The target is a plasmid stabilization protein from Saganbacteria.

Target sequence: MIYFFKPSFKRLFKKLQALKRDQVLEAIEALKIVLESKKSIEGLGLKLLSNNIWEIRSSLKDRIIFTFDDEIITFVLVGNHDEVKRYLKNL

Starting nanobody, numbered sequentially along the chain: QVQLQESGGGLVQAGGSLRLSCAASGSVLSDDLMGWYRQAPGKQREFVAISFEDEINYAGSVKGRFTISRDNAKNTVYLQMNSLEPEDTAVYYCNVRTDFRNYWGQGTQVTVSA

Co-folded model of the target and the binder:
Amino acid sequence: MIYFFKPSFKRLFKKLQALKRDQVLEAIEALKIVLESKKSIEGLGLKLLSNNIWEIRSSLKDRIIFTFDDEIITFVLVGNHDEVKRYLKNL
Amino acid sequence: QVQLQESGGGLVQAGGSLRLSCAASGSVLSDDLMGWYRQAPGKQREFVAISFEDEINYAGSVKGRFTISRDNAKNTVYLQMNSLEPEDTAVYYCNVRTDFRNYWGQGTQVTVSA
């Protein structure tokens, strides 16, 4: 697996409060475990949105949007439900 | 919309070199991923190399022998293949990944004879 972080993700991540940034990092590490070892992790909320577009939860309110195919993982967005919905609506 | 055209494939003896090119038409940004995959007959398509901004990644089997480079002014990605081995024989595909879209070329055949 090769992991990439788009500038959009980095910008949104840097705007988060420190606690939320830690939660995002924990969710990404949990995702890596799931993808590489097939170990199930509760509360991750791994969900296929469309084609190769996936979501995980970093908290009750926050989501991480990434693409996954051909062993390439690209993190594109992070934010709450309304923020993520607004970004995806413009696709 | 991105259209990709590979070139530079062919037949070469083991130990030889080839340089592949892939011209992209349409809207490609400097932070889009550009790379190369390959597929040998009867095998799954496998990663070869990818370029993203100043990050470069290679498959372990080609590291040190292949070099990816990118000319953003020409919307072109290159794969310099040195010290070619018969196991490198495959169709080589150019790949561009935008935020949510994944584009592939038609492929170019590379054949390495013993």

Nothing here is measured in a lab: both the structures and the outcomes are computed predictions.

We begin with the binder's D31S/I50L/N57R mutant, which should bind the target less avidly than the starting design. In CDR1, serine preserves the backbone hydrogen bond to the target's K6 and the contact with P7, but gives up a negative charge beside that lysine. In CDR2, L50 still touches the target's F4 and adds I72, while R57 trades I2 for F4. Any of these replacements could be responsible, and the starting design remains the current lead.

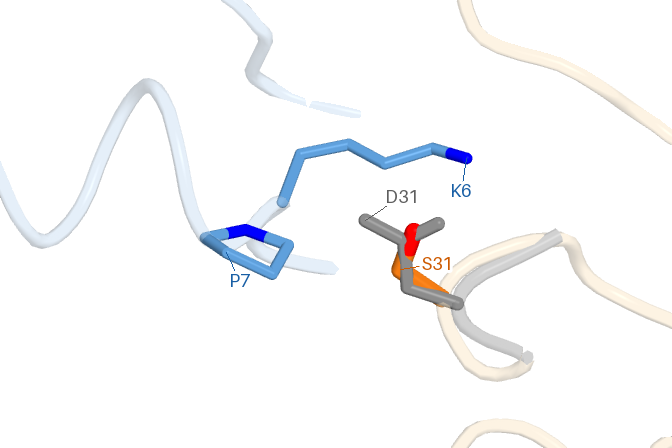
The binder's D31S beside K6 and P7, with the old side chain gray, the new one orange and the target's residues blue. The close-ups each come from a single predicted structure, whose polar contacts are dashed; the discussion ignores those that don't recur across predictions.

Now, when it comes to E53F/R97K, predicted binding gets better. In CDR2, E53 only grazes the target's P7 and K10, whereas phenylalanine settles against P7, a natural partner for a nonpolar ring. In CDR3, R97 forms salt bridges with the target's D69 and D70; lysine keeps the one to D70 and lies against D69 and I72. The binder's I50 and E55 also pick up the target's I72 and F4, respectively. We can't divide the credit, and both replacements go forward.

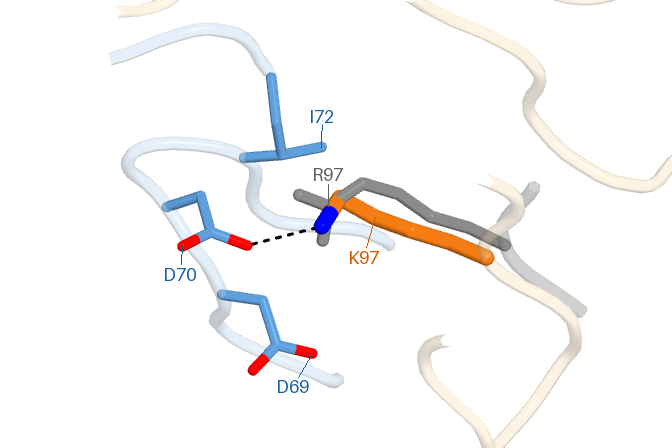
R97K beside the target's D69, D70 and I72.

Against the current lead, F52I/E55A likely loses on binding, and by a wide margin. Both positions are in CDR2, where F52 covers the target's F4, F5 and K6, and E55 leans on F4. The model cannot place the variant reliably, so we have no new contacts to read. Plausibly, the smaller side chains leave too much of this strand uncovered.

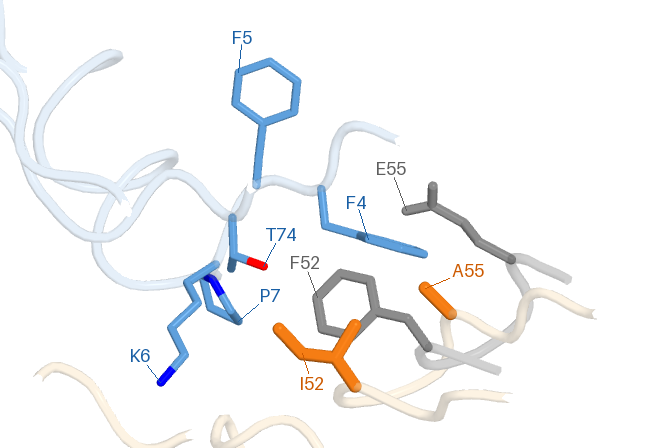
F52I/E55A with the target's F4, F5, K6, P7 and T74.

With D31E/L33T/I50K in place, predicted binding falls sharply, and no dependable complex emerges. In the current lead, L33 of CDR1 and I50 both rest on the target's F4, with I50 also reaching I72. Threonine is smaller and more polar than leucine, and lysine would bring a charge into this greasy patch. That is a reasonable suspect, although D31E also alters the residue beside the target's K6.

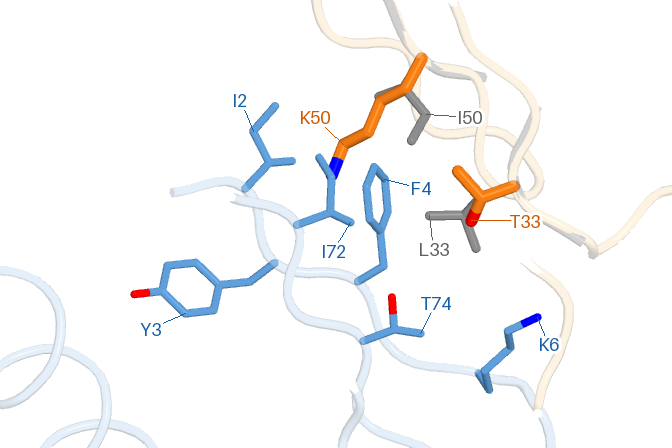
I50K and L33T, overlaid on the earlier design's pose, near the target's I2, F4 and I72.

If D31E/E55T is made, the binder is expected to bind much worse. Glutamate at 31 keeps the backbone hydrogen bond to the target's K6 and the contact with P7. Threonine at 55, however, only skims the target's F4, where glutamate lies against it. That modest change doesn't fully explain so large a drop, and we keep the current lead.

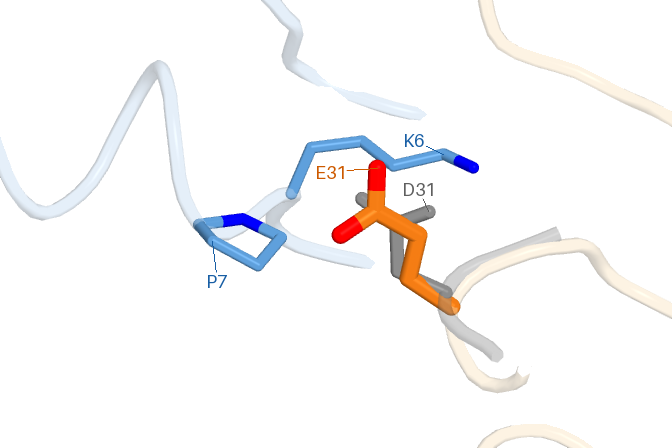
D31E next to the target's K6 and P7.

Per the model, I50V/F53L/N102S probably boosts affinity. Valine at 50 still meets the target's F4 and I72. Leucine at 53 has less contact with P7 than phenylalanine does, and serine at 102, in CDR3, gives up asparagine's hydrogen bond to the target's D70. Elsewhere, the binder's L33 reaches I72 and K97 gains a salt bridge to D69. Perhaps smaller side chains let their neighbors settle closer. This variant becomes the current lead.

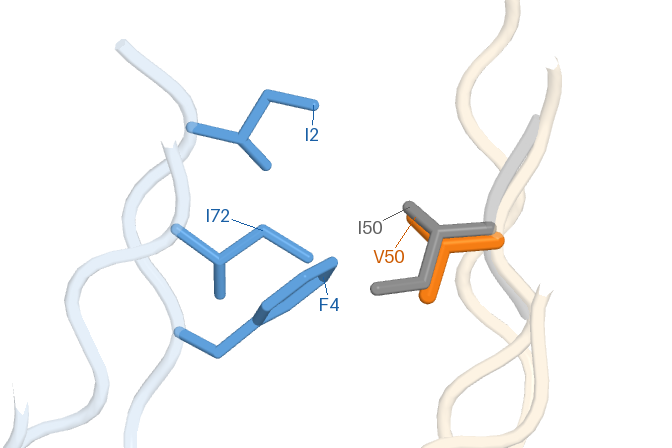
I50V among the target's I2, F4 and I72.

The V50I/F100A/S102N mutant should bind more avidly than the current lead. Two replacements are reversions: I50 sits on the target's F4 and I72, and N102 recovers its hydrogen bond to D70. The surprise is in CDR3, where F100 nestles among the target's I53, T67, V76, L88 and L91, and alanine merely brushes N51 and N52.

Meanwhile, the binder's D31 leaves the target's P7 and gains a salt bridge to K6, and L53 closes on P7. The binder's L33 loses I72, and framework Y37 loses its hydrogen bond to the backbone of D70. Removing the ring may let the binder seat differently, but this step doesn't isolate that effect. We carry all three replacements forward.

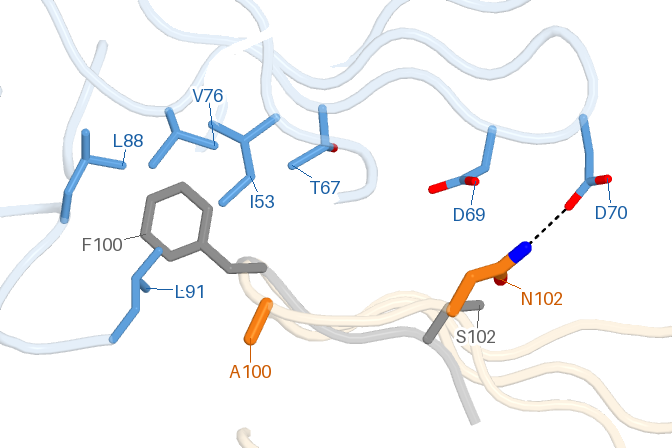
F100A/S102N with the target's I53, T67, D69, D70, V76, L88 and L91.

Now, when it comes to D31G/N95W/K97G, predicted binding gets far worse, with no credible placement of the binder. The glycines remove D31's salt bridge to the target's K6 and K97's to D70. Tryptophan also adds bulk in CDR3, where N95 only just reaches D70. Lost charge pairing and crowding could both contribute.

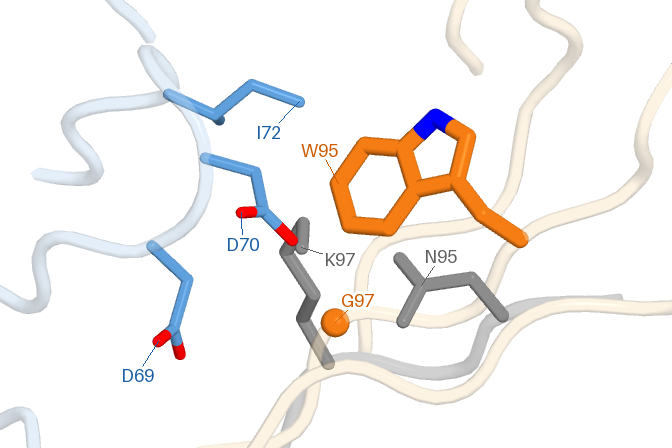
K97G and N95W near the target's D69, D70 and I72.

Against the current lead, K97H/A100H likely loses heavily on binding, and the model leaves the arrangement uncertain. Histidine is shorter than lysine and mostly neutral, so it is probably a poor partner for the target's D70. At 100, it puts a polar ring where alanine makes only glancing contact. Size alone is an unconvincing objection there, since earlier leads accommodate phenylalanine.

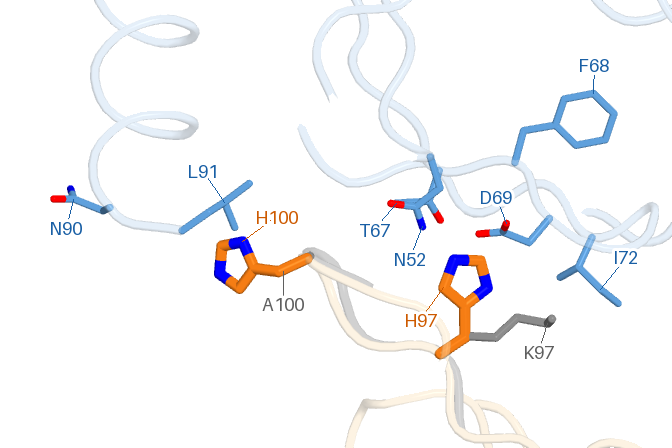
K97H/A100H, superimposed on the earlier design's pose, near the target's N52, T67, D69, I72 and L91.

With D32E/K97Q/D99M in place, expected binding falls steeply, and there is no trustworthy structure to inspect. In the current lead, D32 of CDR1 and D99 of CDR3 both form salt bridges with the target's K6. D99 also touches V76 and hydrogen-bonds to Y87, on a target helix. Glutamate keeps the charge at 32 but changes its reach, while glutamine and methionine are neutral. The charge pairing probably suffers at both K6 and D70.

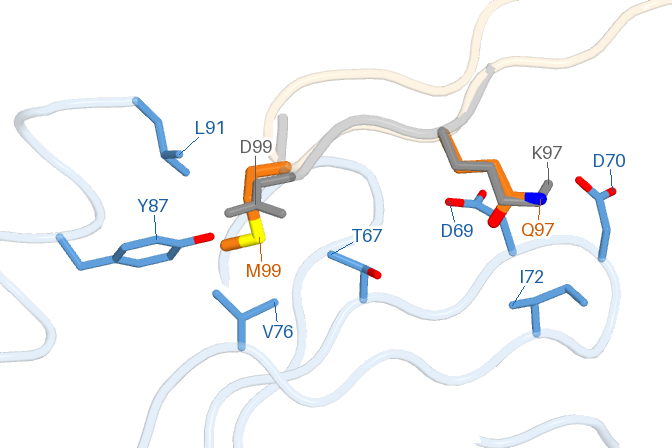
D99M and K97Q, laid onto the earlier design's pose, with the target's D69, D70, V76 and Y87.

If I50L/E55I/A100Q is made, the binder is predicted to bind far worse, again without a reliable fit. The first two replacements reshape side chains resting on the target's F4, and glutamine adds a longer polar group at 100. Both leucine and isoleucine are hydrophobic, so greasiness around F4 is apparently no guarantee. Shape may matter too, though we can't single out a culprit.

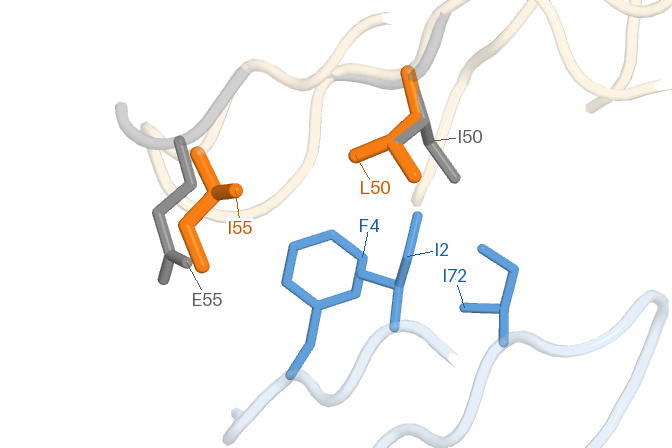
I50L and E55I, set on the earlier design's pose, beside the target's I2, F4 and I72.

Per the model, I50L/F52I/N57G probably lowers affinity a great deal, and how the variant would dock is unclear. All three positions face the target's first strand. Leucine changes the branching next to F4 and I72, isoleucine removes the flat ring spanning F4 to K6, and glycine leaves no side chain to meet I2. Together they probably spoil the fit along that strand.

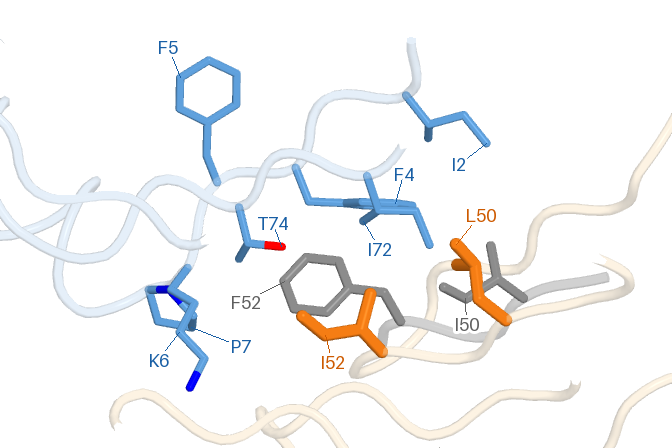
F52I and I50L with the target's I2, F4, F5, K6 and I72.

The F52T/E55G/N102R mutant should bind much less avidly than the current lead. Threonine at 52 keeps the target's F4 but lets go of F5 and K6, and G55 makes no lasting contact. The binder also loses D31's backbone hydrogen bond to K6, I50's contact with I72 and L53's with P7. There are gains, including salt bridges from R102 to the target's D69 and D70, and from the binder's D54 to K10. They seem unable to make up for the looser packing.

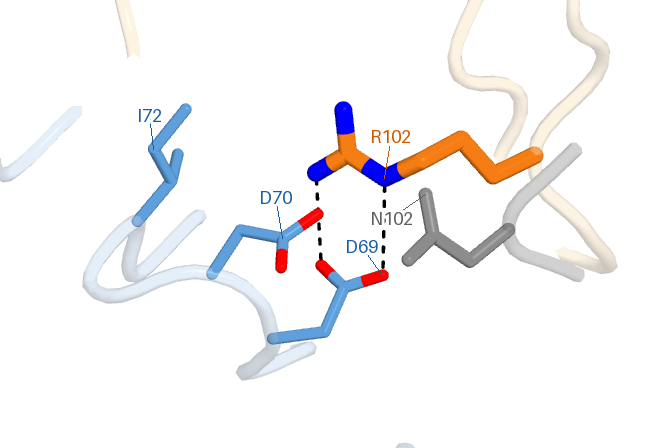
N102R beside the target's D69, D70 and I72.

Now, when it comes to K97R/R101L, predicted binding gets worse. Arginine at 97 keeps the salt bridge to the target's D70 and the contact with I72, and hydrogen-bonds to the backbone of D69. Nearby in CDR3, leucine at 101 rests on the target's N51, which arginine barely reaches. But framework W104 loses its contact with D70, and N102 swaps packing against D69 for a hydrogen bond. Lysine may fit this spot better, which would agree with the second step, though neither comparison tests it alone.

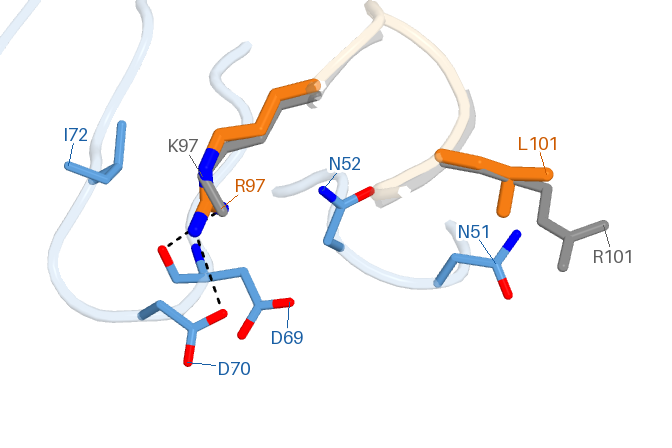
K97R/R101L with the target's N51, N52, D69, D70 and I72.

Against the current lead, L33Y/I50L/F52D likely loses badly on binding, and no convincing complex forms in the model. Each of these positions touches the target's F4. Tyrosine adds bulk, leucine changes shape, and aspartate puts a charge in place of an aromatic ring. Aspartate might seem to suit the neighboring K6, but this spot probably needs the broad nonpolar surface.

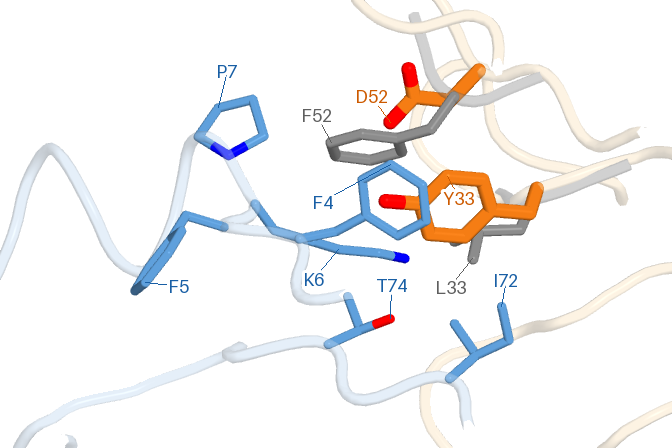
L33Y and F52D, overlaid on the earlier design's pose, near the target's F4, F5, K6 and I72.

With E55M/D99E/A100N in place, computed binding falls a long way, and the binder's position is unresolved. Methionine removes the acid beside the target's F4, and asparagine adds a polar group at 100. Glutamate keeps the charge at 99, but its extra length may upset the aspartate's geometry with the target's K6 and Y87. These replacements, too, are left behind.

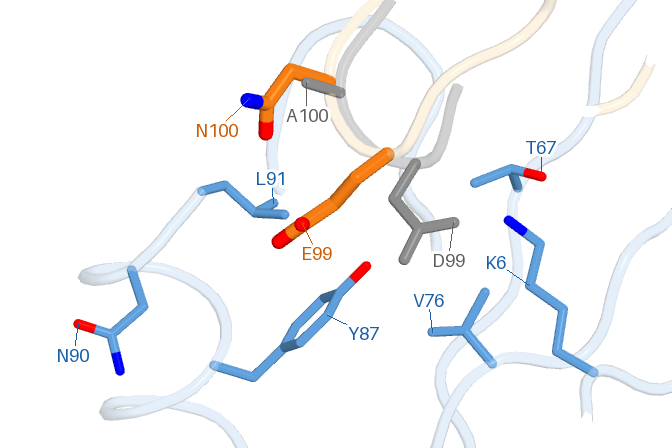
D99E and A100N, placed on the earlier design's pose, near the target's K6, V76, Y87 and L91.

The best design overall is the one from step seven, which differs from the start by E53L/R97K/F100A. It has a confidently modelled interface and is predicted to bind far better than the starting nanobody.

Final sequence: QVQLQESGGGLVQAGGSLRLSCAASGSVLSDDLMGWYRQAPGKQREFVAISFLDEINYAGSVKGRFTISRDNAKNTVYLQMNSLEPEDTAVYYCNVKTDARNYWGQGTQVTVSA

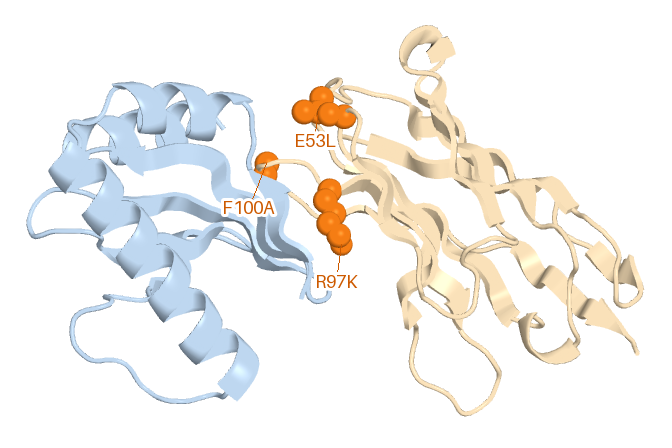
The whole final complex, with the target pale blue, the binder pale orange and the side chains that differ from the start as orange spheres.

So what does this target want? Since the replacements come in groups, we are reading patterns. The predictions favor close packing over the target's I2, F4 and I72: phenylalanine at binder position 52, leucine at 33, and isoleucine or valine at 50, with F47 and N57 meeting I2. They also favor glutamate at 55 against F4 and a nonpolar residue at 53 beside P7.

Around that patch, the predictions favor matched charges. The binder's D31, D32 and D99 surround the target's K6, with D99 also hydrogen-bonding to Y87. K97 pairs with the target's D70, supported by Y37, N102 and W104. Position 100 can be as small as alanine, despite all the packing phenylalanine offers.

What the predictions discourage is replacing F52 or E55, lengthening or neutralizing those aspartates, removing the positive charge at 97, and putting leucine or lysine at 50 or a polar side chain at 100. Every variant that does so is predicted to bind worse, even when it gains new salt bridges.